# Side-chain variation at a minibinder interface with separin

The binder covers a largely hydrophobic surface on the peptidase C50 domain of *Emericella nidulans* separin, comprising a strand edge, the sheet behind it and a neighbouring helix. All structures and binding outcomes here come from computational models rather than measurements.

Target sequence: RRNGTYILNPTGDLKTTQETFEKDLSSLKGWTGMVNRQPTEDEFKDSLQSKSLFLYFGHGSGAQYIRGRTVKRLDRCAVAFLMGCSSGTLTEAGEY

Starting 63-residue minibinder: PLSNREIAEEGARFFRERGYEVTIEQIGPDSFFVFVRVSEADFDALAAALDKEVLEFFQRNAQ

Co-folded model of the target and the binder:
């Protein structure tokens, strides 16, 4: 339960971002990740629970892959850093 | 070792100092999401310009 996990370029169109980060992230000791593939909600959840840090590099905020209700039920999760282009607010009211 | 709150706050400070808009959302007692806003155009520039410093930050703060 050490180090981190990442989701990088899940939609496949951020080629420069992927080329820049993929080698370096894959070389980090104790880190695992998902590149160029969209996670299911269960995969996103498992990534948040497996390590101490979680990184997202992609479109939107990353929150589009997991419902706020699901995240709130986690006993614990990694500190997540979500790097994307939206405001970054989890959807709270009425949509789940 | 830093707490999850301290890691989230240090991360927010790290990215804000570099000019990014950052929001921290606490989703549980010990669970934090740090949203760093990056436009698509800036996203490629960020990856090219700052990857070493970003990776060093994350390595330093992962246990």
């Amino acid at each position: 339960r050490r180090n981190g996990t990442y989701i990088l370029n899940p939609t496949g169109d951020l080629k420069t971002t992927q080329e820049t980060f993929e080698k370096d992230l894959s070389s980090l000791k104790g880190w695992t990740g998902m590149v160029n593939r969209q996670p299911t909600e269960d995969e996103f959840k498992d990534s948040l629970q497996s390590k101490s840090l979680f990184l997202y590099f992609g479109h939107g905020s990353g929150a589009q892959y997991i419902r706020g209700r699901t995240v709130k039920r986690l006993d614990r999760c990694a500190v997540a850093f979500l790097m994307g282009c939206s405001s970054g607010t989890l959807t709270e009211a009425g949509e789940y | 070792p830093l707490s999850n709150r301290e890691i989230a706050e240090e991360g927010a400070r790290f990215f804000r100092e570099r000019g990014y808009e950052v929001t921290i959302e606490q989703i549980g007692p010990d669970s934090f999401f740090v949203f760093v806003r990056v436009s698509e155009a800036d996203f490629d520039a960020l990856a090219a310009a700052l990857d070493k410093e970003v990776l060093e930050f994350f390595q330093r703060n992962a246990q």

The binder's second strand pairs through backbone hydrogen bonds with target Ala80, Leu82 and Gly84. Its first helix covers target Val79, Phe81 and Met83, while its second runs past target Phe21 toward Trp31. Each variant is made from, and compared with, the best design so far, called the parent. Mutations always refer to the binder.

## The second helix and the paired strand

As a result of N4D, A47K and L50M, predicted affinity rises, and this variant becomes the parent. Binder Lys47 forms a salt bridge with target Asp24, and Met50 reaches target Phe21 and Phe57, where leucine made no lasting contact. Binder position 4 stays against target Val79. Charge pairing and hydrophobic burial are both plausible contributors, but neither is isolated.

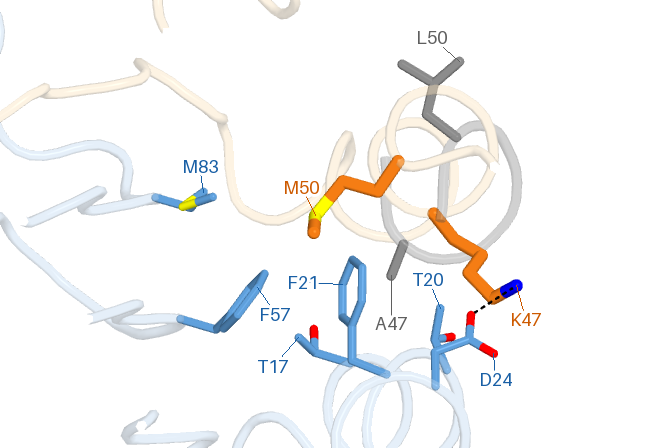
A47K and L50M near target Phe21, Asp24 and Phe57, with old side chains gray, new ones orange and target residues blue. These views use one predicted model apiece and draw its polar contacts as dashes; some don't hold up in repeat predictions, and the text doesn't count them.

With F33L, F43P and N61M, the binder is predicted to bind much like the parent, which is retained. Binder Leu33 only grazes the patch around target Val71, Ala80 and Leu82, Pro43 leaves target Phe21 for Cys85, and Met61 remains peripheral. The pose shifts, and new contacts with target Arg2, including a salt bridge from binder Asp4, may offset the lost aromatic packing.

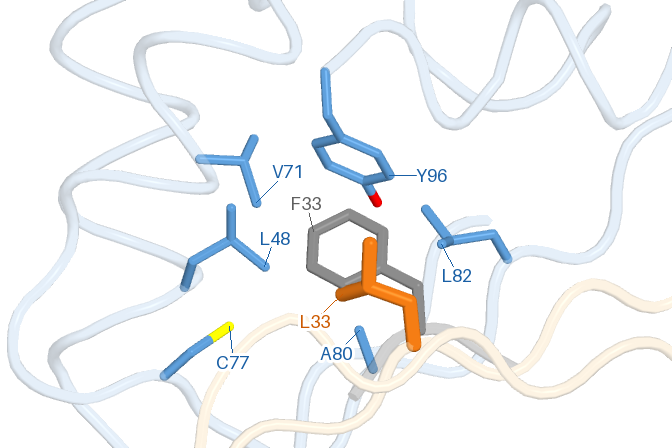
F33L beside target Leu48, Val71, Ala80 and Leu82.

With R37F, L46V and K47H, modelled binding goes down. Binder Phe37 gains contacts around target Cys85, but the shorter Val46 loses target Phe21, Phe57 and Met83. Binder His47 reaches the latter two while giving up the salt bridge. Backbone bonds to target Gly84 also disappear, suggesting that the new packing cannot compensate for weakened strand pairing.

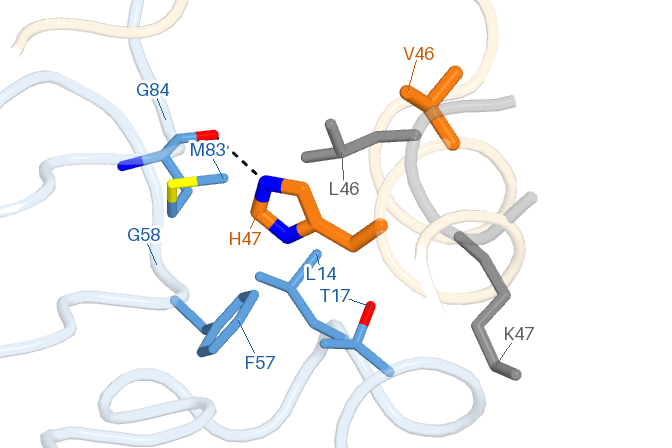
K47H and L46V near target Thr17, Phe57 and Met83, with the old binder laid onto the new pose.

Once F33L, V34I and F43P are made, the binder is expected to grip more loosely than the parent. Binder Ile34 preserves valine's contacts, but Leu33 leaves its hydrophobic patch for target Tyr96, and Pro43 rests only on target Thr16. Backbone bonds to target Gly84 and Cys85 are lost. Since F33L and F43P were tolerated alongside N61M, their cost appears to depend on context.

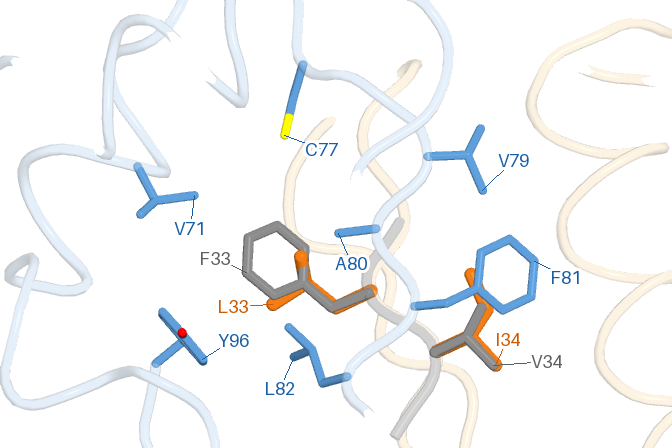
F33L and V34I among target Val71, Ala80, Phe81, Leu82 and Tyr96.

## The Trp31 patch and the interface rim

The Y20F, A49L and N61M variant's predicted grip is slightly tighter than before, making it the new parent. Binder positions 20 and 49 have no persistent target contact before or after, and Met61, like asparagine, only brushes target Leu53. These contacts do not explain the small gain.

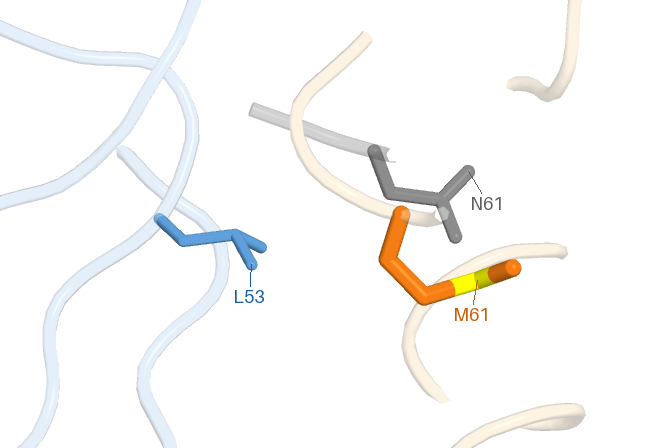
N61M beside target Leu53.

As a result of G11I, R37N and F58I, computed affinity falls sharply. Binder Phe58 lies against target Trp31, Leu53, Leu55, Phe81 and Met83, whereas Ile58 meets only target Leu28 and Trp31, and the pose shifts. Losing the ring's reach across the sheet is a likely cause, although binder Ile11 also adds bulk against target Phe81. Binder position 37 stays marginal.

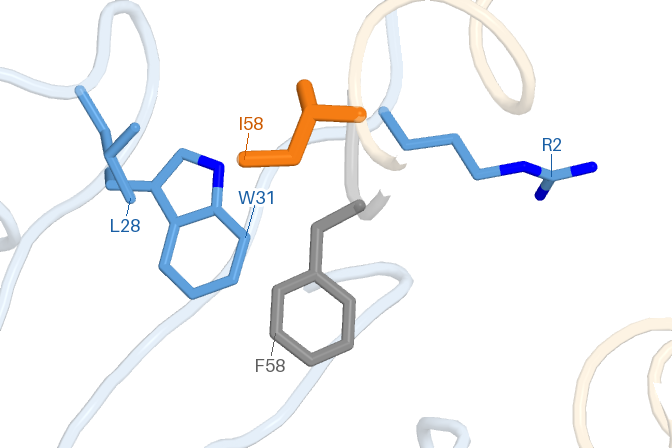
F58I with target Arg2, Leu28 and Trp31, the old binder superposed on the new pose.

Carrying F43T, F58V and Q59N, the binder is predicted to bind more loosely. Its Thr43 loses target Thr17 and Phe21, its Val58 keeps only target Trp31 and Leu55, and its Asn59 scarcely reaches target Leu28. Every replacement is smaller, so the loss probably reflects thinner packing along the second helix.

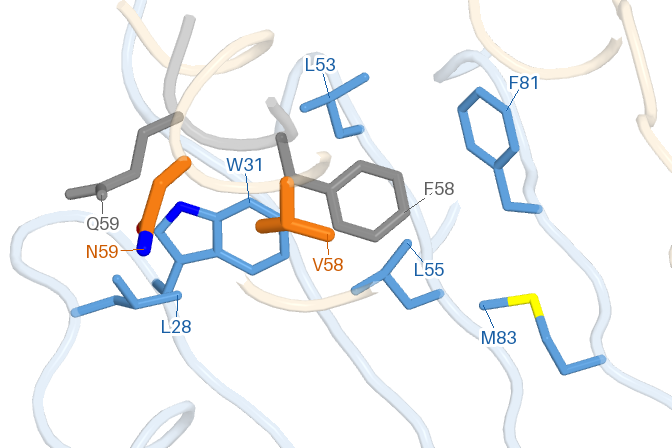
F58V and Q59N near target Leu28, Trp31, Leu53, Leu55 and Phe81.

With E25Y, D30Y and Q63E, modelled binding stays put, and the parent stands. Binder Tyr25 finds target Leu90 and Tyr96, and Tyr30 lies against target Asp75 and Arg76, where the acidic residues contributed little contact. Binder Glu63 remains at the fringe. Extra contact at the rim apparently need not add affinity.

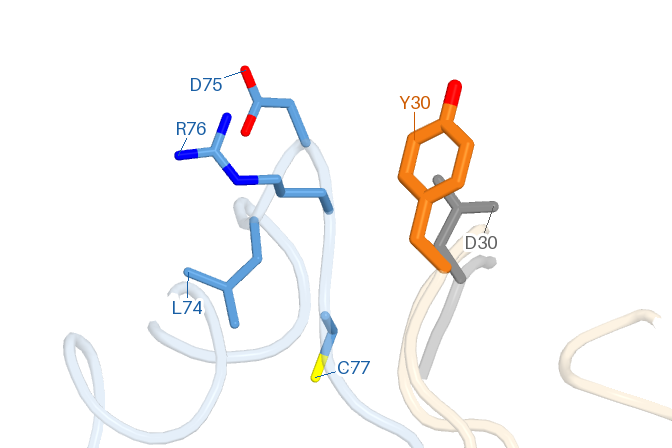
D30Y beside target Leu74, Asp75, Arg76 and Cys77.

Once F14R and K47A are made, the binder is expected to grip about as tightly as the parent, and neither is kept. Binder position 14 stays out of the interface, while Ala47 only skims target Thr20, against which lysine rested. Lysine's salt bridge is already absent in this parent, which may explain why it seems dispensable.

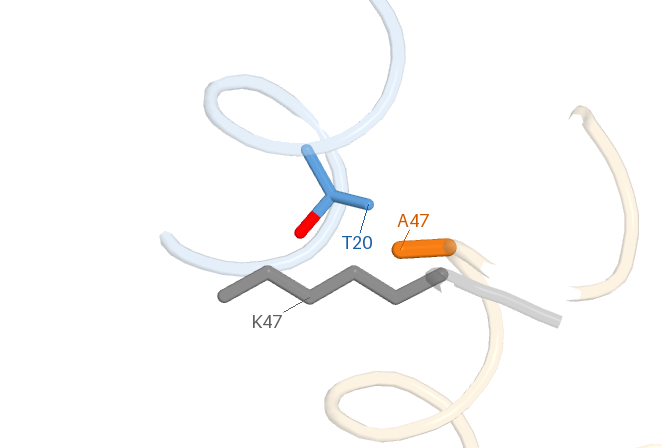
K47A next to target Thr20.

The I27F, M50I and F58L variant's predicted grip is looser than before. Binder positions 27 and 50 keep their partners, but Leu58 loses target Leu53, Phe81 and Met83. Position 58 is therefore the likeliest source of the loss: leucine is hydrophobic but lacks the broad face of an aromatic ring.

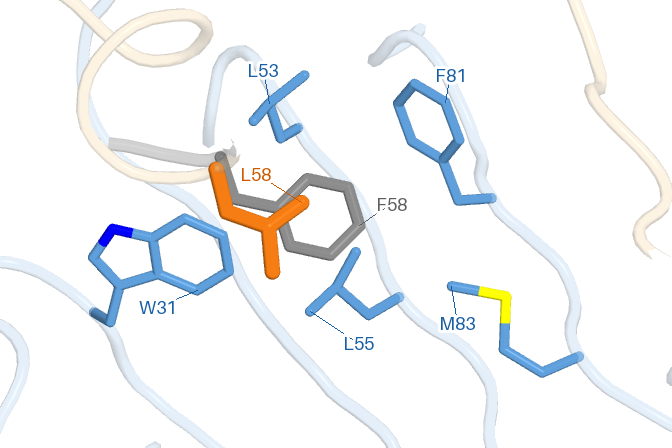
F58L among target Trp31, Leu53, Leu55, Phe81 and Met83.

As a result of F15W and M50A, predicted affinity is neither gained nor lost, leaving the parent in place. Binder Trp15 keeps target Phe81 and adds Met83, while Ala50 still meets target Phe21 and adds Thr20. Either methionine matters little here or the larger tryptophan compensates for its removal.

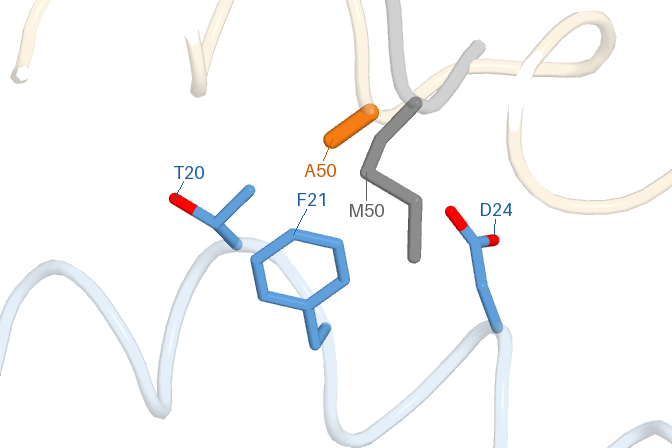
M50A near target Thr20, Phe21 and Asp24.

## The surfaces around Leu82 and Phe21

With F33I, F35K and R37S, the binder is predicted to bind more loosely. Its Ile33 loses target Leu48, Val71 and Ala80. Its Lys35 keeps target Leu82 but trades Ser61 and Tyr96 for a salt bridge with target Glu95, while its Ser37 makes only glancing contact. The charge pair seems insufficient to replace aromatic packing.

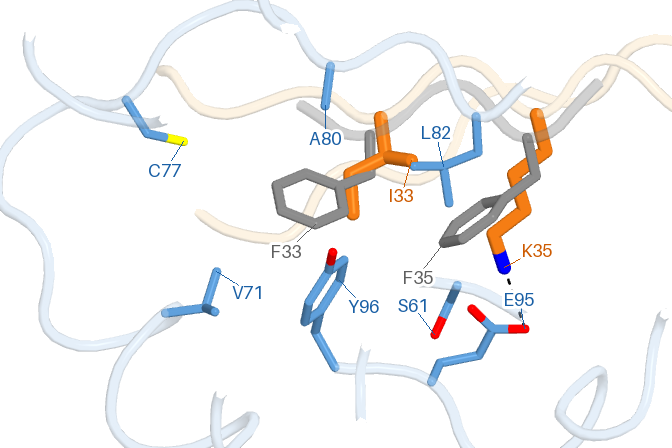
F33I and F35K with target Val71, Ala80, Leu82, Glu95 and Tyr96.

With P29E and K47I, computed binding holds steady, and the parent is retained. Binder Glu29 loses proline's faint contact with target Lys72, and Ile47 meets target Phe21 instead of Thr20. This again suggests that binder position 47 need not be charged.

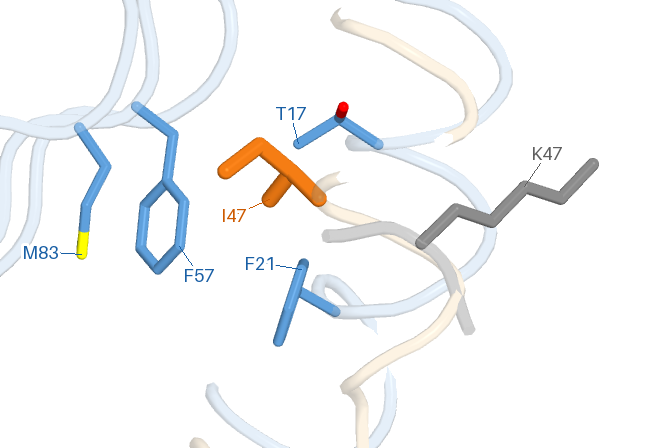
K47I near target Thr17, Phe21, Phe57 and Met83, with the old binder overlaid on the new pose.

Once F35R and F58V are made, the binder is expected to grip far more loosely than the parent. Binder Arg35 retains only target Leu82, and Val58 only target Trp31 and Leu55. The pose shifts, plausibly because strand and helix lose packing together. New contacts with target Arg2 do not rescue it.

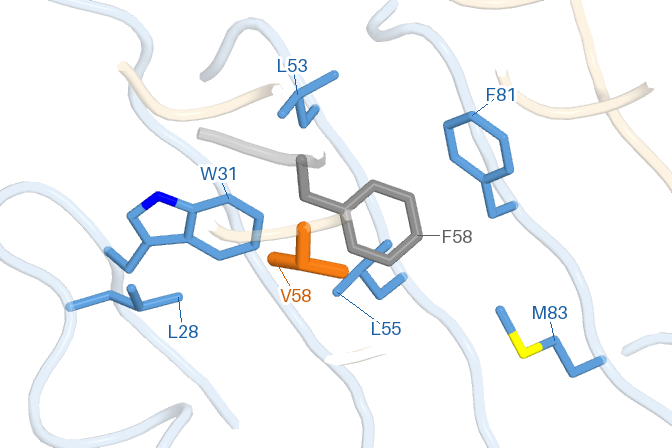
F58V among target Leu28, Trp31, Leu53, Leu55 and Phe81.

The F35H and A41S variant's predicted grip is tighter than before, and both mutations are carried forward. Binder His35 keeps target Leu82 and exchanges Ser61 and Tyr96 for target Leu90, while binder position 41 remains out of contact. Histidine is the likelier contributor, though it is not tested alone. Unlike lysine or arginine, it adds polarity while preserving a flat ring, which may suit this site beside a target loop.

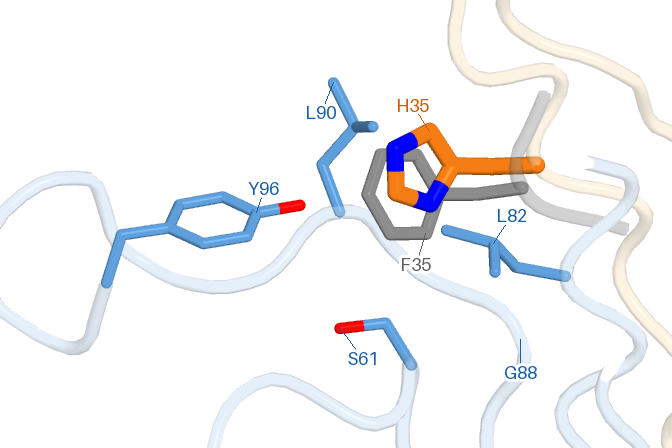
F35H with target Ser61, Leu82, Gly88, Leu90 and Tyr96.

## The interface as a whole

The best design carries N4D, Y20F, F35H, A41S, A47K, A49L, L50M and N61M. It is predicted to bind far better than the starting design, and its interface is modelled with confidence.

Final sequence: PLSDREIAEEGARFFRERGFEVTIEQIGPDSFFVHVRVSESDFDALKALMDKEVLEFFQRMAQ

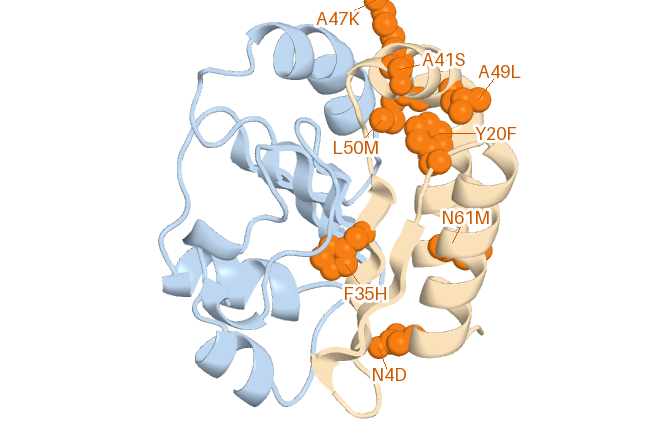
The final complex, with the target pale blue, the binder pale orange and side chains that differ from the start as orange spheres.

The predictions favor a binder whose Phe32, Val34, Val36 and Val38 pair their backbone with target Ala80, Leu82 and Gly84, with hydrophobic packing on either side. The strongest side-chain preference is for binder Phe58, spanning target Trp31, Leu53, Leu55 and Phe81. Every variant with an aliphatic replacement fares worse, although each carries other mutations.

On the binder's strand, the models favor Phe33 against target Leu48 and Val71, and a ring at position 35, with histidine in the best design, against target Leu82. On its second helix, they more tentatively favor bulky hydrophobic residues, Phe43 and Leu46, against target Phe21, whereas positions 47 and 50 can accept alanine in the combinations tried. They argue against shrinking the aromatic anchors, placing a long basic side chain at binder position 35, or giving up strand pairing for peripheral contacts.